The target is an IS66 Orf2 family protein from an uncultured bacterium.

Target sequence: MFINESEIESIYLYKEAIDFRNGINGLSIFVERELEKNLFSRSLFVFINRNKSKLKVLYWDDNGFCLWQKRLEKSKYSWPIHMSSDKTIALTIQQFKWMLEGFNLRYWKPHEVLKYEKII

Starting nanobody, numbered sequentially rather than by an antibody scheme: QVQLVESGGGLVQAGGSLRLSCAASRSDVNISAFGWYRQAPGKQRELVADIKKSGRTKYADSVKGRFTIARDNAKNTAYLQMNSLKPEDTAVYYCNAIRKDGSVLVLWGQGTQVTVSS

Structure prediction before any mutation:
């Protein structure tokens, strides 16, 4: 994925599965009409297939749409549907990186809470 | 395997009306939204109208008050009533549907020519 992480505004993960016959055109229409998000922002739109082995990332690159895909060969993504009641889940860059590695974000907590309690 | 079957285009004089239809080839599939896009020669494709399964609608500003989108959920069919047609409405109109049956799939029709003569 050829993007500068510092330029990413938002990372939106769609909770439900998409059919991977959708390409750039199908996914861009879905983002615009069903998610009602700005397609031309510096945002990543993240989608999962039904069996959770493949994900797609749709994003705008100044002059074109890019579609990036990753398949886990021996495991499945832990899709973090519990992190929000909305249709989409906003992720930080670090949460997105962990999800790509197959981590379950439901159980992940930042260590700064523990450090704060020890200092006090 | 669901296809969109479009009908209702043609030639009409300015100020006239046309009704476009778009039917999903199966009635047992869940279509969360129908819509129409149009593309005039030399122009980009634009969204004209959108209707959700709930009945919520959206329209392009250029067609508000003149076009009405409706759907028949029992037949999985959408209709675009186009009134007070203008020459600038001349385009190919493409039906679009968003199917949600366990996963999301976006479907396109083949397009229907609408020509409005002055």
């Amino acid at each position: 994925m050829f993007i500068n992480e510092s330029e990413i505004e938002s990372i939106y993960l769609y909770k439900e599965a998409i059919d991977f016959r959708n390409g750039i055109n199908g996914l861009s229409i879905f983002v615009e009409r069903e998610l009602e998000k700005n397609l031309f922002s510096r945002s990543l739109f993240v989608f999962i297939n039904r069996n959770k082995s493949k994900l797609k990332v749709l994003y705008w690159d100044d002059n074109g749409f890019c579609l990036w895909q990753k398949r886990l060969e021996k495991s499945k993504y832990s899709w973090p549907i519990h992190m929000s009641s909305d249709k989409t889940i906003a992720l930080t860059i670090q949460q997105f990186k962990w999800m790509l590695e197959g981590f379950n974000l439901r159980y992940w907590k930042p260590h700064e809470v523990l450090k704060y309690e020890k200092i006090i | 395997q669901v296809q969109l079957v479009e009908s209702g285009g043609g030639l009409v004089q300015a100020g006239g009306s046309l009704r476009l239809s778009c039917a999903a080839s199966r009635s047992d599939v869940n279509i969360s939204a129908f819509g129409w896009y149009r593309q005039a020669p030399g122009k980009q494709r634009e969204l004209v109208a959108d209707i959700k399964k709930s009945g919520r609608t959206k329209y392009a500003d250029s067609v508000k008050g003149r076009f009405t989108i409706a759907r028949d959920n029992a037949k999985n069919t959408a209709y675009l009533q186009m009134n007070s047609l203008k020459p600038e409405d001349t385009a190919v109109y493409y039906c679009n549907a968003i199917r949600k049956d366990g996963s999301v799939l976006v479907l396109w029709g083949q397009g229907t020519q609408v020509t409005v003569s002055s």

All structures and effects on binding described here are computed predictions, not measurements.

## Variant 1

The mutation p.Gly102Lys replaces a CDR3 glycine that only grazes the target's Ala17 and Arg50. The variant is predicted to bind more tightly than the starting nanobody and becomes the current lead. Lys102 lies against target Arg50 and binder Ser103 gains contact with target Asp19, although binder Asp101 loses its backbone hydrogen bond to Arg50. The added packing may outweigh the repulsion between lysine and arginine.

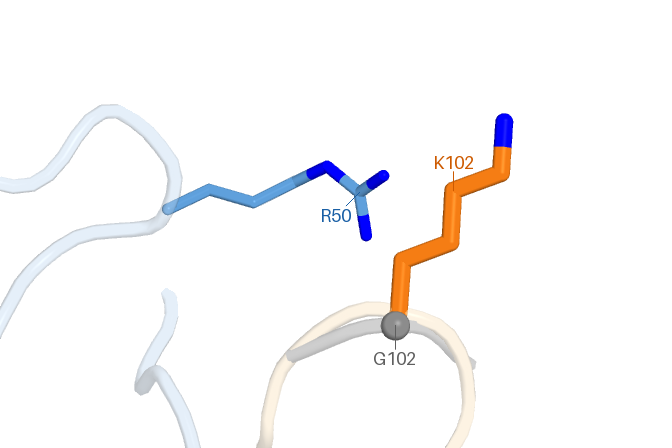
The site of p.Gly102Lys beside target Arg50, with the old residue in gray, the new side chain in orange and the target in blue. The close-ups each come from a single predicted structure, whose polar contacts are dashed; the description keeps to bonds found in a majority of the models.

## Variant 2

In p.Phe34Val/p.Lys100Arg/p.Val104Ala, the original Phe34 hydrogen-bonds through its backbone to target Arg33, and Lys100 bonds to target Tyr14. Val104 rests on target Tyr14, Ile18 and Phe30, its backbone bonded to Ala17, Asp19 and Asn22. This combination comes out behind in the prediction. Arg100 gains salt bridges to target Glu16 and Glu34, but Val34 loses the bond to Arg33, and Ala104 no longer engages Tyr14 or Ala17. The new ion pairs apparently cannot make up for the looser fit.

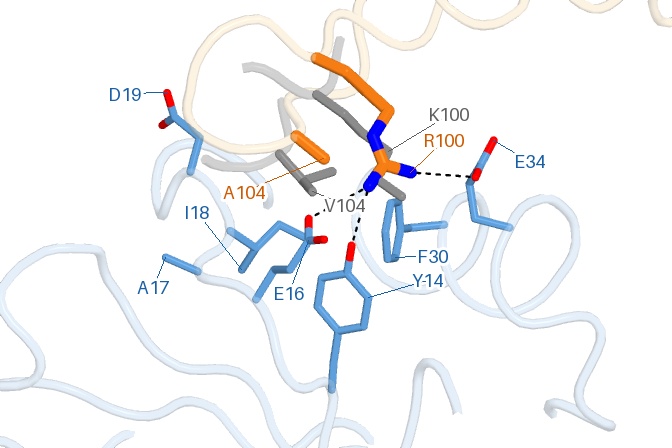
p.Val104Ala and p.Lys100Arg with target Tyr14, Glu16, Ile18, Phe30 and Glu34.

## Variant 3

The mutations p.Ser32Arg/p.Lys52Tyr/p.Arg56His alter CDR1 and CDR2. Ser32 hydrogen-bonds to target Glu34, Lys52 touches that glutamate and bonds to the backbone of target Arg33, and Arg56 forms a salt bridge with target Glu36. The calculation strongly disfavors the variant. Arg32 pairs with Glu16 and Glu34, and Tyr52 bonds to Glu34, but His56 makes no lasting contact. Removing positive charge from CDR2, near an acidic patch, is one plausible cause.

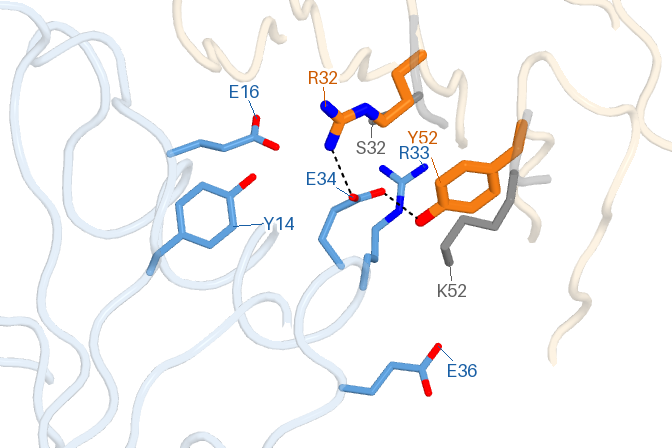
p.Lys52Tyr and p.Ser32Arg with target Glu16, Arg33, Glu34 and Glu36.

## Variant 4

The mutation p.Lys58Phe replaces a CDR2 lysine that forms a salt bridge with target Glu36. By the model, the variant is less likely to bind. Phe58 finds no stable partner, so an ion pair seems to be surrendered for nothing in return.

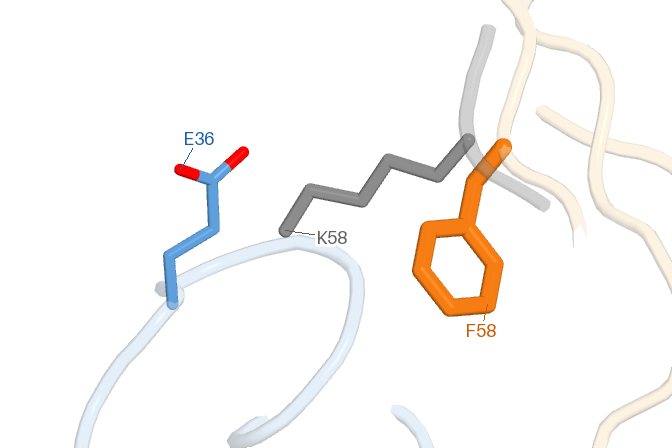
p.Lys58Phe near target Glu36.

## Variant 5

In p.Lys58Phe/p.Leu105Arg, the same substitution at the Glu36 partner is joined by one in CDR3, where Leu105 lies against target Asp19 and Arg21. Weaker binding is predicted. Phe58 again lacks a steady contact. Arg105 forms a salt bridge with Asp19 but sits near the positive Arg21, which may cancel the benefit.

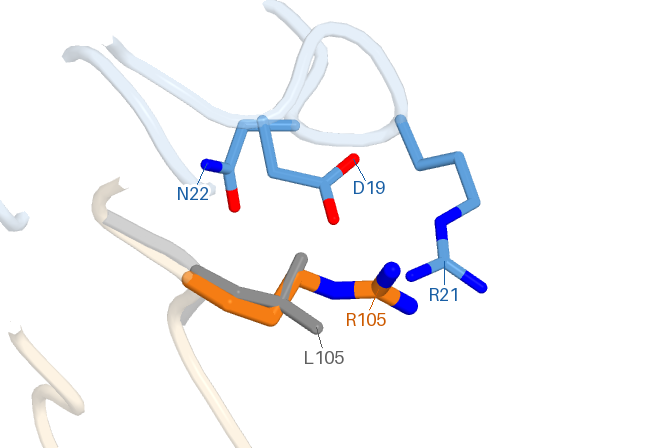
p.Leu105Arg with target Asp19, Arg21 and Asn22.

## Variant 6

The pair p.Ala33Ile/p.Ser103Ala changes a CDR1 alanine that scarcely reaches target Arg33 and Glu34, and a CDR3 serine lying along target Ala17, Ile18 and Asp19. It comes out ahead in the prediction, and both mutations enter the current lead. Ile33 packs against Arg33 and Glu34, while Ala103 keeps the serine's contacts and adds target Arg50. Better nonpolar packing is a likely reason, though neither mutation can be credited separately.

The surroundings also shift. Binder Phe34 and Lys52 lose their hydrogen bonds to target Arg33, and binder Lys58 leaves Glu36 to lie against Arg33, a like charge.

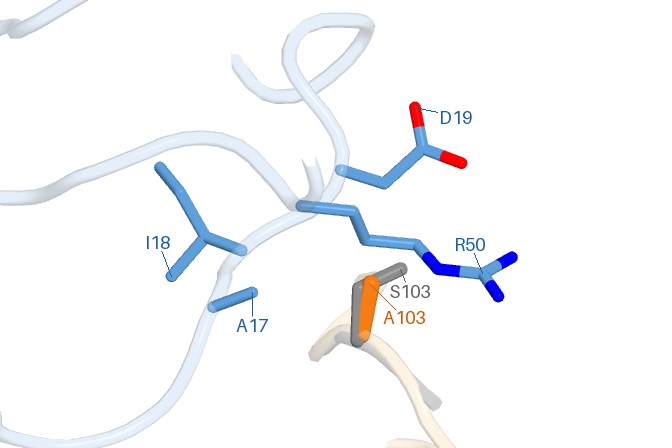
p.Ser103Ala with target Ala17, Ile18, Asp19 and Arg50.

## Variant 7

In p.Lys52Arg/p.Leu105Trp/p.Val106Tyr, the original Lys52 now pairs with target Glu36, and Leu105 covers target Asp19 and Arg21. Val106 sits against target Gly26 with its backbone bonded to Asn22. The variant is far less likely to bind, by the model, which cannot place it reliably on the target. Adjacent aromatic rings may be too bulky where CDR3 approaches so closely, but no contacts are available to confirm this.

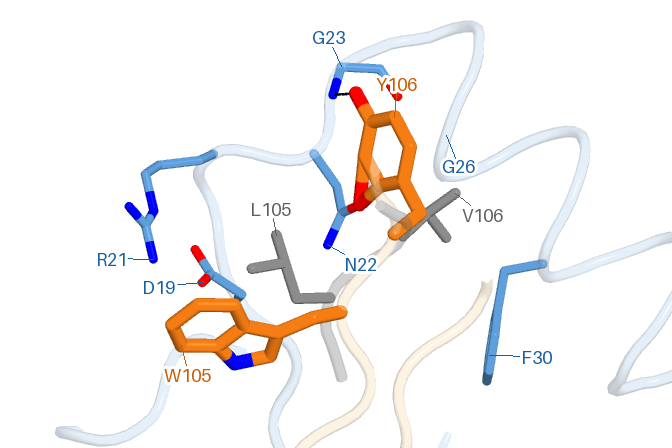
p.Val106Tyr and p.Leu105Trp with target Asp19, Arg21, Asn22 and Gly26.

## Variant 8

The mutation p.Asp101Ser changes a CDR3 residue with no persistent target contact in the current lead. Predicted binding is essentially unchanged, and the lead is retained. Ser101 also stays clear of the target, which probably explains why losing the charge matters so little.

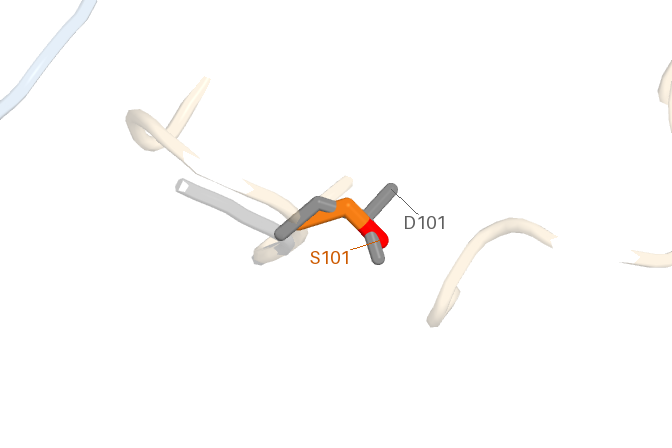
p.Asp101Ser, with no target residue near enough to be drawn.

## Variant 9

With p.Lys102Met/p.Val104Phe, the residues replaced are the lysine beside target Arg50 and the valine seated on target Tyr14, Ile18 and Phe30. The variant falls far behind in the prediction and yields no dependable model of the complex. A phenyl ring may overfill the valine's site and displace the backbone from its hydrogen bonds, although the methionine could also contribute.

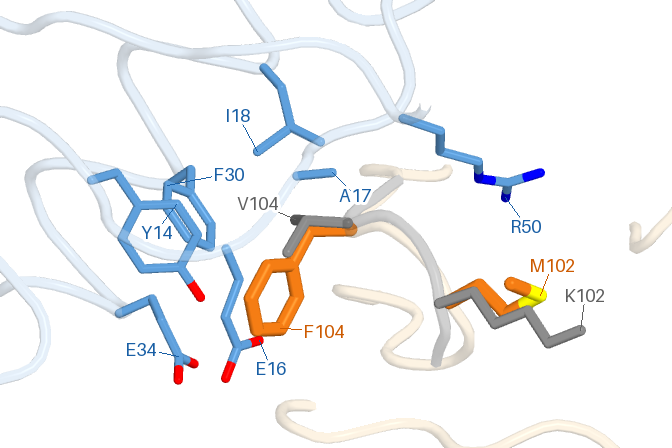
p.Val104Phe and p.Lys102Met with target Tyr14, Ile18, Phe30 and Arg50.

## Variant 10

The mutations p.Ala103Thr/p.Val104Ile/p.Leu105Val alter consecutive CDR3 residues that follow the target loop from Ala17 to Asn22, with Val104 supplying backbone hydrogen bonds. Much weaker binding is predicted. The position on the target becomes uncertain, so the cause cannot be read from contacts. Each substitution is chemically modest, but a run of β-branched side chains may fit this close pairing poorly.

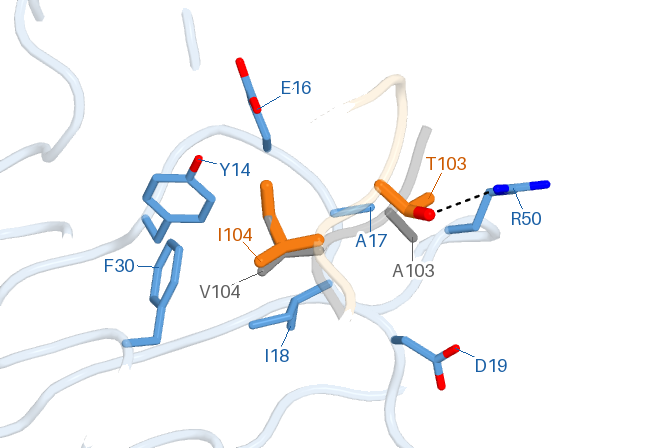
p.Val104Ile and p.Ala103Thr with target Tyr14, Ala17, Ile18, Asp19 and Phe30.

## Variant 11

The mutation p.Ile98Glu replaces a CDR3 isoleucine resting on target Phe30. It is heavily disfavored by the calculation. Glu98 still touches Phe30 but brings a negative charge next to target Glu34. Binder Asn96 gains a hydrogen bond to target Arg33, while the binder's Ser32, Asp50 and Lys52 lose their links to Glu34, Arg33 and Glu36, respectively. A carboxylate on this hydrophobic spot, repelled by its neighbor, appears to unsettle the wider polar network.

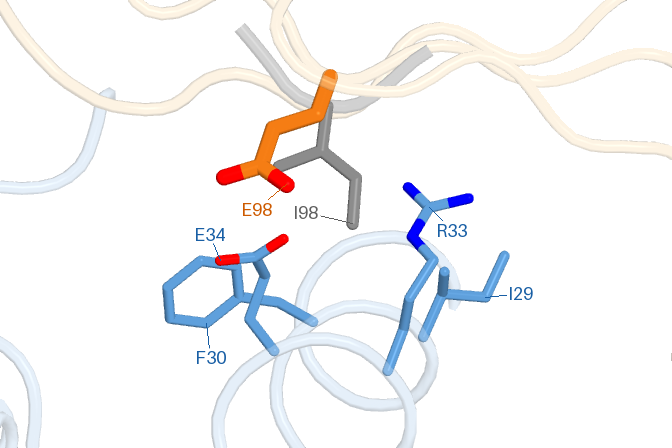
p.Ile98Glu with target Ile29, Phe30, Arg33 and Glu34.

## Variant 12

In p.Leu105Tyr, an aromatic residue replaces the leucine lying across target Asp19 and Arg21. The variant is predicted to bind more weakly. Tyr105 touches the same residues, and binder Arg99 is no longer close to the like-charged Arg21, so the contacts do not explain the decline.

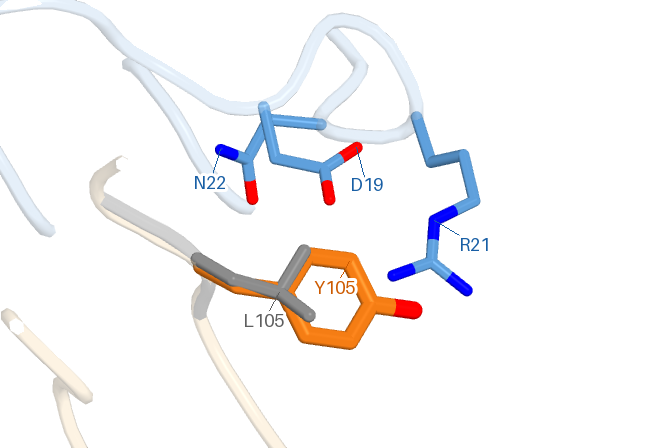
p.Leu105Tyr with target Asp19, Arg21 and Asn22.

## Variant 13

The mutation p.Arg56Lys exchanges the CDR2 arginine paired with target Glu36 for another basic residue. The prediction puts it about level with the current lead, which stays in place. Lys56 only brushes Glu36, suggesting that this salt bridge is dispensable, at least while the position remains positive and binder Lys52 is available to pair with Glu36.

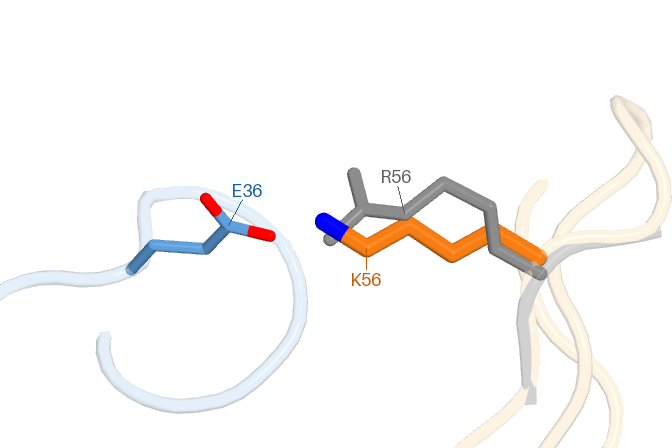
p.Arg56Lys near target Glu36.

## Variant 14

In p.Lys58Phe/p.Arg99Asp/p.Asp101Ser, the original Lys58 lies against target Arg33, Arg99 of CDR3 is close to target Arg21, and Asp101 has no steady partner. The calculation favors this variant, which becomes the current lead with all three mutations. Phe58 packs against Arg33, neither Asp99 nor Ser101 holds a target contact, and binder Lys102 no longer touches target Arg50.

Relief of repulsion between positive charges is the likely gain, although its source is not isolated. Context seems to matter for p.Lys58Phe: in variant 4 it removes a salt bridge, whereas here that bridge is already gone and the lysine faces an arginine.

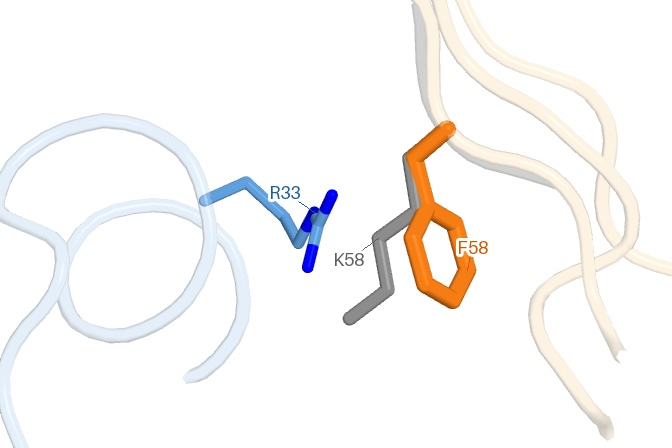
p.Lys58Phe beside target Arg33.

## Variant 15

The mutation p.Leu105Pro replaces the leucine against target Asp19 and Arg21, between the backbone-bonded Val104 and Val106 of the binder. By the model, binding becomes much less likely, and no reliable arrangement of the complex emerges. Beyond removing the leucine's packing, proline restricts the backbone and may pull its neighbors out of hydrogen-bonding position.

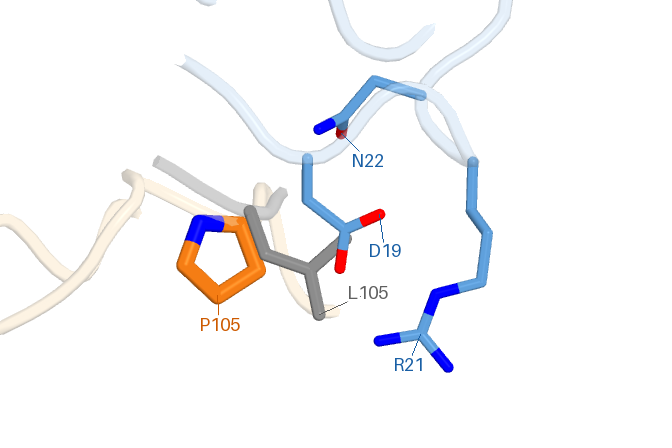
p.Leu105Pro with target Asp19, Arg21 and Asn22.

## Variant 16

The pair p.Ala103Arg/p.Leu105Glu introduces charges where Ala103 touches target Ala17, Ile18 and Asp19, and Leu105 touches Asp19 and Arg21. It comes out far behind in the prediction. Arg103 forms a salt bridge with Asp19 but approaches target Arg21 and Arg50, while Glu105 pairs with Arg21 but approaches Asp19. On this mixed surface each attraction brings a repulsion, which probably makes neutral side chains the better match.

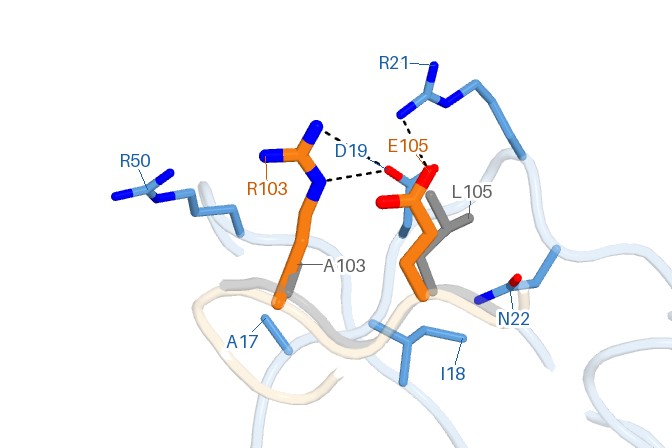
p.Ala103Arg and p.Leu105Glu with target Asp19, Arg21 and Arg50.

## Variant 17

In p.Ile33Ala/p.Leu105Arg, the isoleucine packed against target Arg33 and Glu34 reverts to alanine, and the leucine over target Asp19 and Arg21 becomes basic. The variant is predicted to bind far more weakly. Ala33 hardly reaches Arg33, and Arg105 lies near Arg21 without a salt bridge to Asp19. Binder Lys52 and Asn96 gain hydrogen bonds to Arg33, but Phe58 loses that residue and Lys52 releases Glu36. Lost packing and charge repulsion may both contribute.

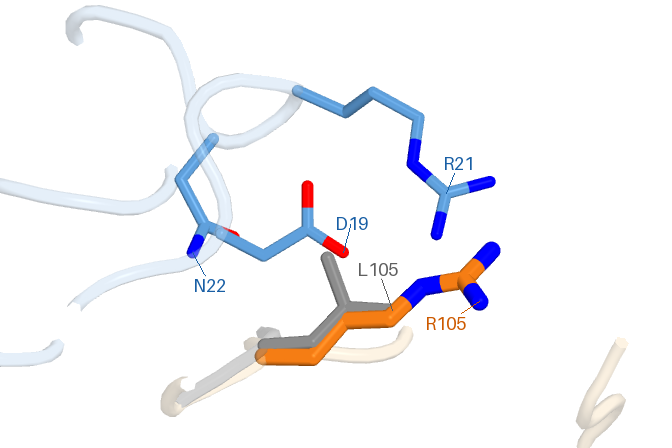
p.Leu105Arg with target Asp19, Arg21 and Asn22.

## Variant 18

The mutations p.Asp50Thr/p.Lys52Ala/p.Ala103Ile replace the CDR2 residues that form salt bridges with target Arg33 and Glu36, respectively, and the alanine along target Ala17 to Asp19. The calculation disfavors the variant by a wide margin. Thr50 only skims Arg33, Ala52 has no steady contact, and binder Ile33 loses target Glu34. Since Ile103 keeps the alanine's contacts, the lost salt bridges are the more evident explanation.

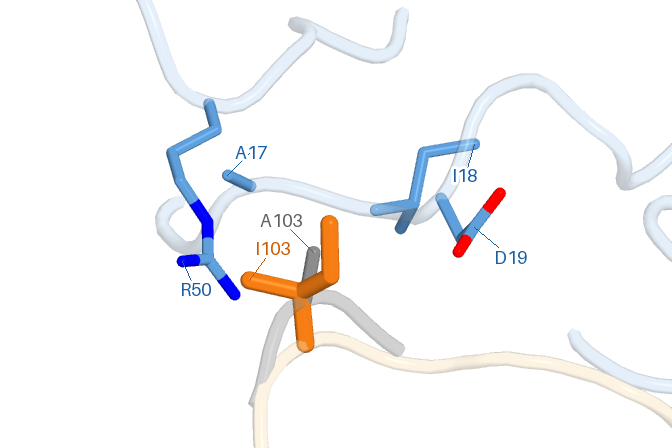
p.Ala103Ile with target Ala17, Ile18, Asp19 and Arg50.

## The resulting design

The best design overall is variant 14, carrying p.Ala33Ile/p.Lys58Phe/p.Arg99Asp/p.Asp101Ser/p.Gly102Lys/p.Ser103Ala. It is far ahead of the starting nanobody in the prediction, and its interface is modelled with confidence.

Final sequence: QVQLVESGGGLVQAGGSLRLSCAASRSDVNISIFGWYRQAPGKQRELVADIKKSGRTFYADSVKGRFTIARDNAKNTAYLQMNSLKPEDTAVYYCNAIDKSKAVLVLWGQGTQVTVSS

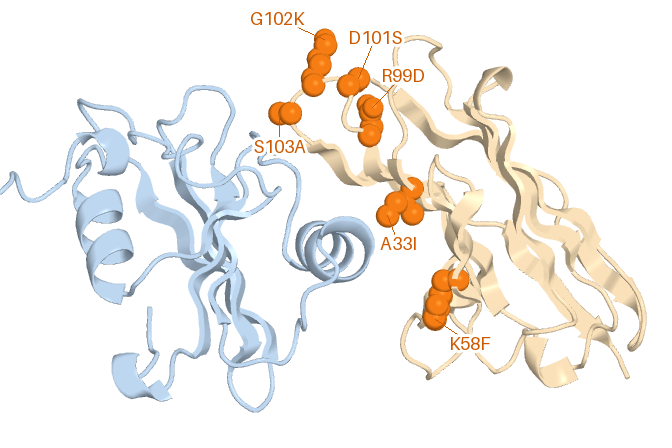
The final complex, with the target in pale blue, the binder in pale orange and side chains that differ from the start as orange spheres.

## What the target wants from a binder

The predictions favor a CDR3 that follows the target loop from Ala17 to Asn22, held by backbone hydrogen bonds from binder Val104 and Val106. The preferred side chains are aliphatic: a small Ala103, Val104 on target Tyr14, Ile18 and Phe30, Leu105 across Asp19 and Arg21, and Ile98 on Phe30. Framework Tyr37 and Trp108 add packing against target Ile29. The evidence is most direct for positions 98 and 105, since 103, 104 and 106 change only alongside other mutations.

Around target Arg33, the calculation favors nonpolar packing from binder Ile33, Leu47 and Phe58, with a salt bridge from binder Asp50. The neighboring acidic patch is matched by hydrogen-bond donors and positive charges: binder Ser32 and Lys100 for Glu34, and Lys52 and Arg56 for Glu36. Position 56 also tolerates lysine, and position 101 accepts aspartate or serine.

The predictions weigh against an acid at binder position 98, proline, aromatic or charged residues at 105, and combinations that resize Val104 or strip the charges from Asp50 and Lys52. New salt bridges offer little predicted benefit when they cost packing or bring like charges together.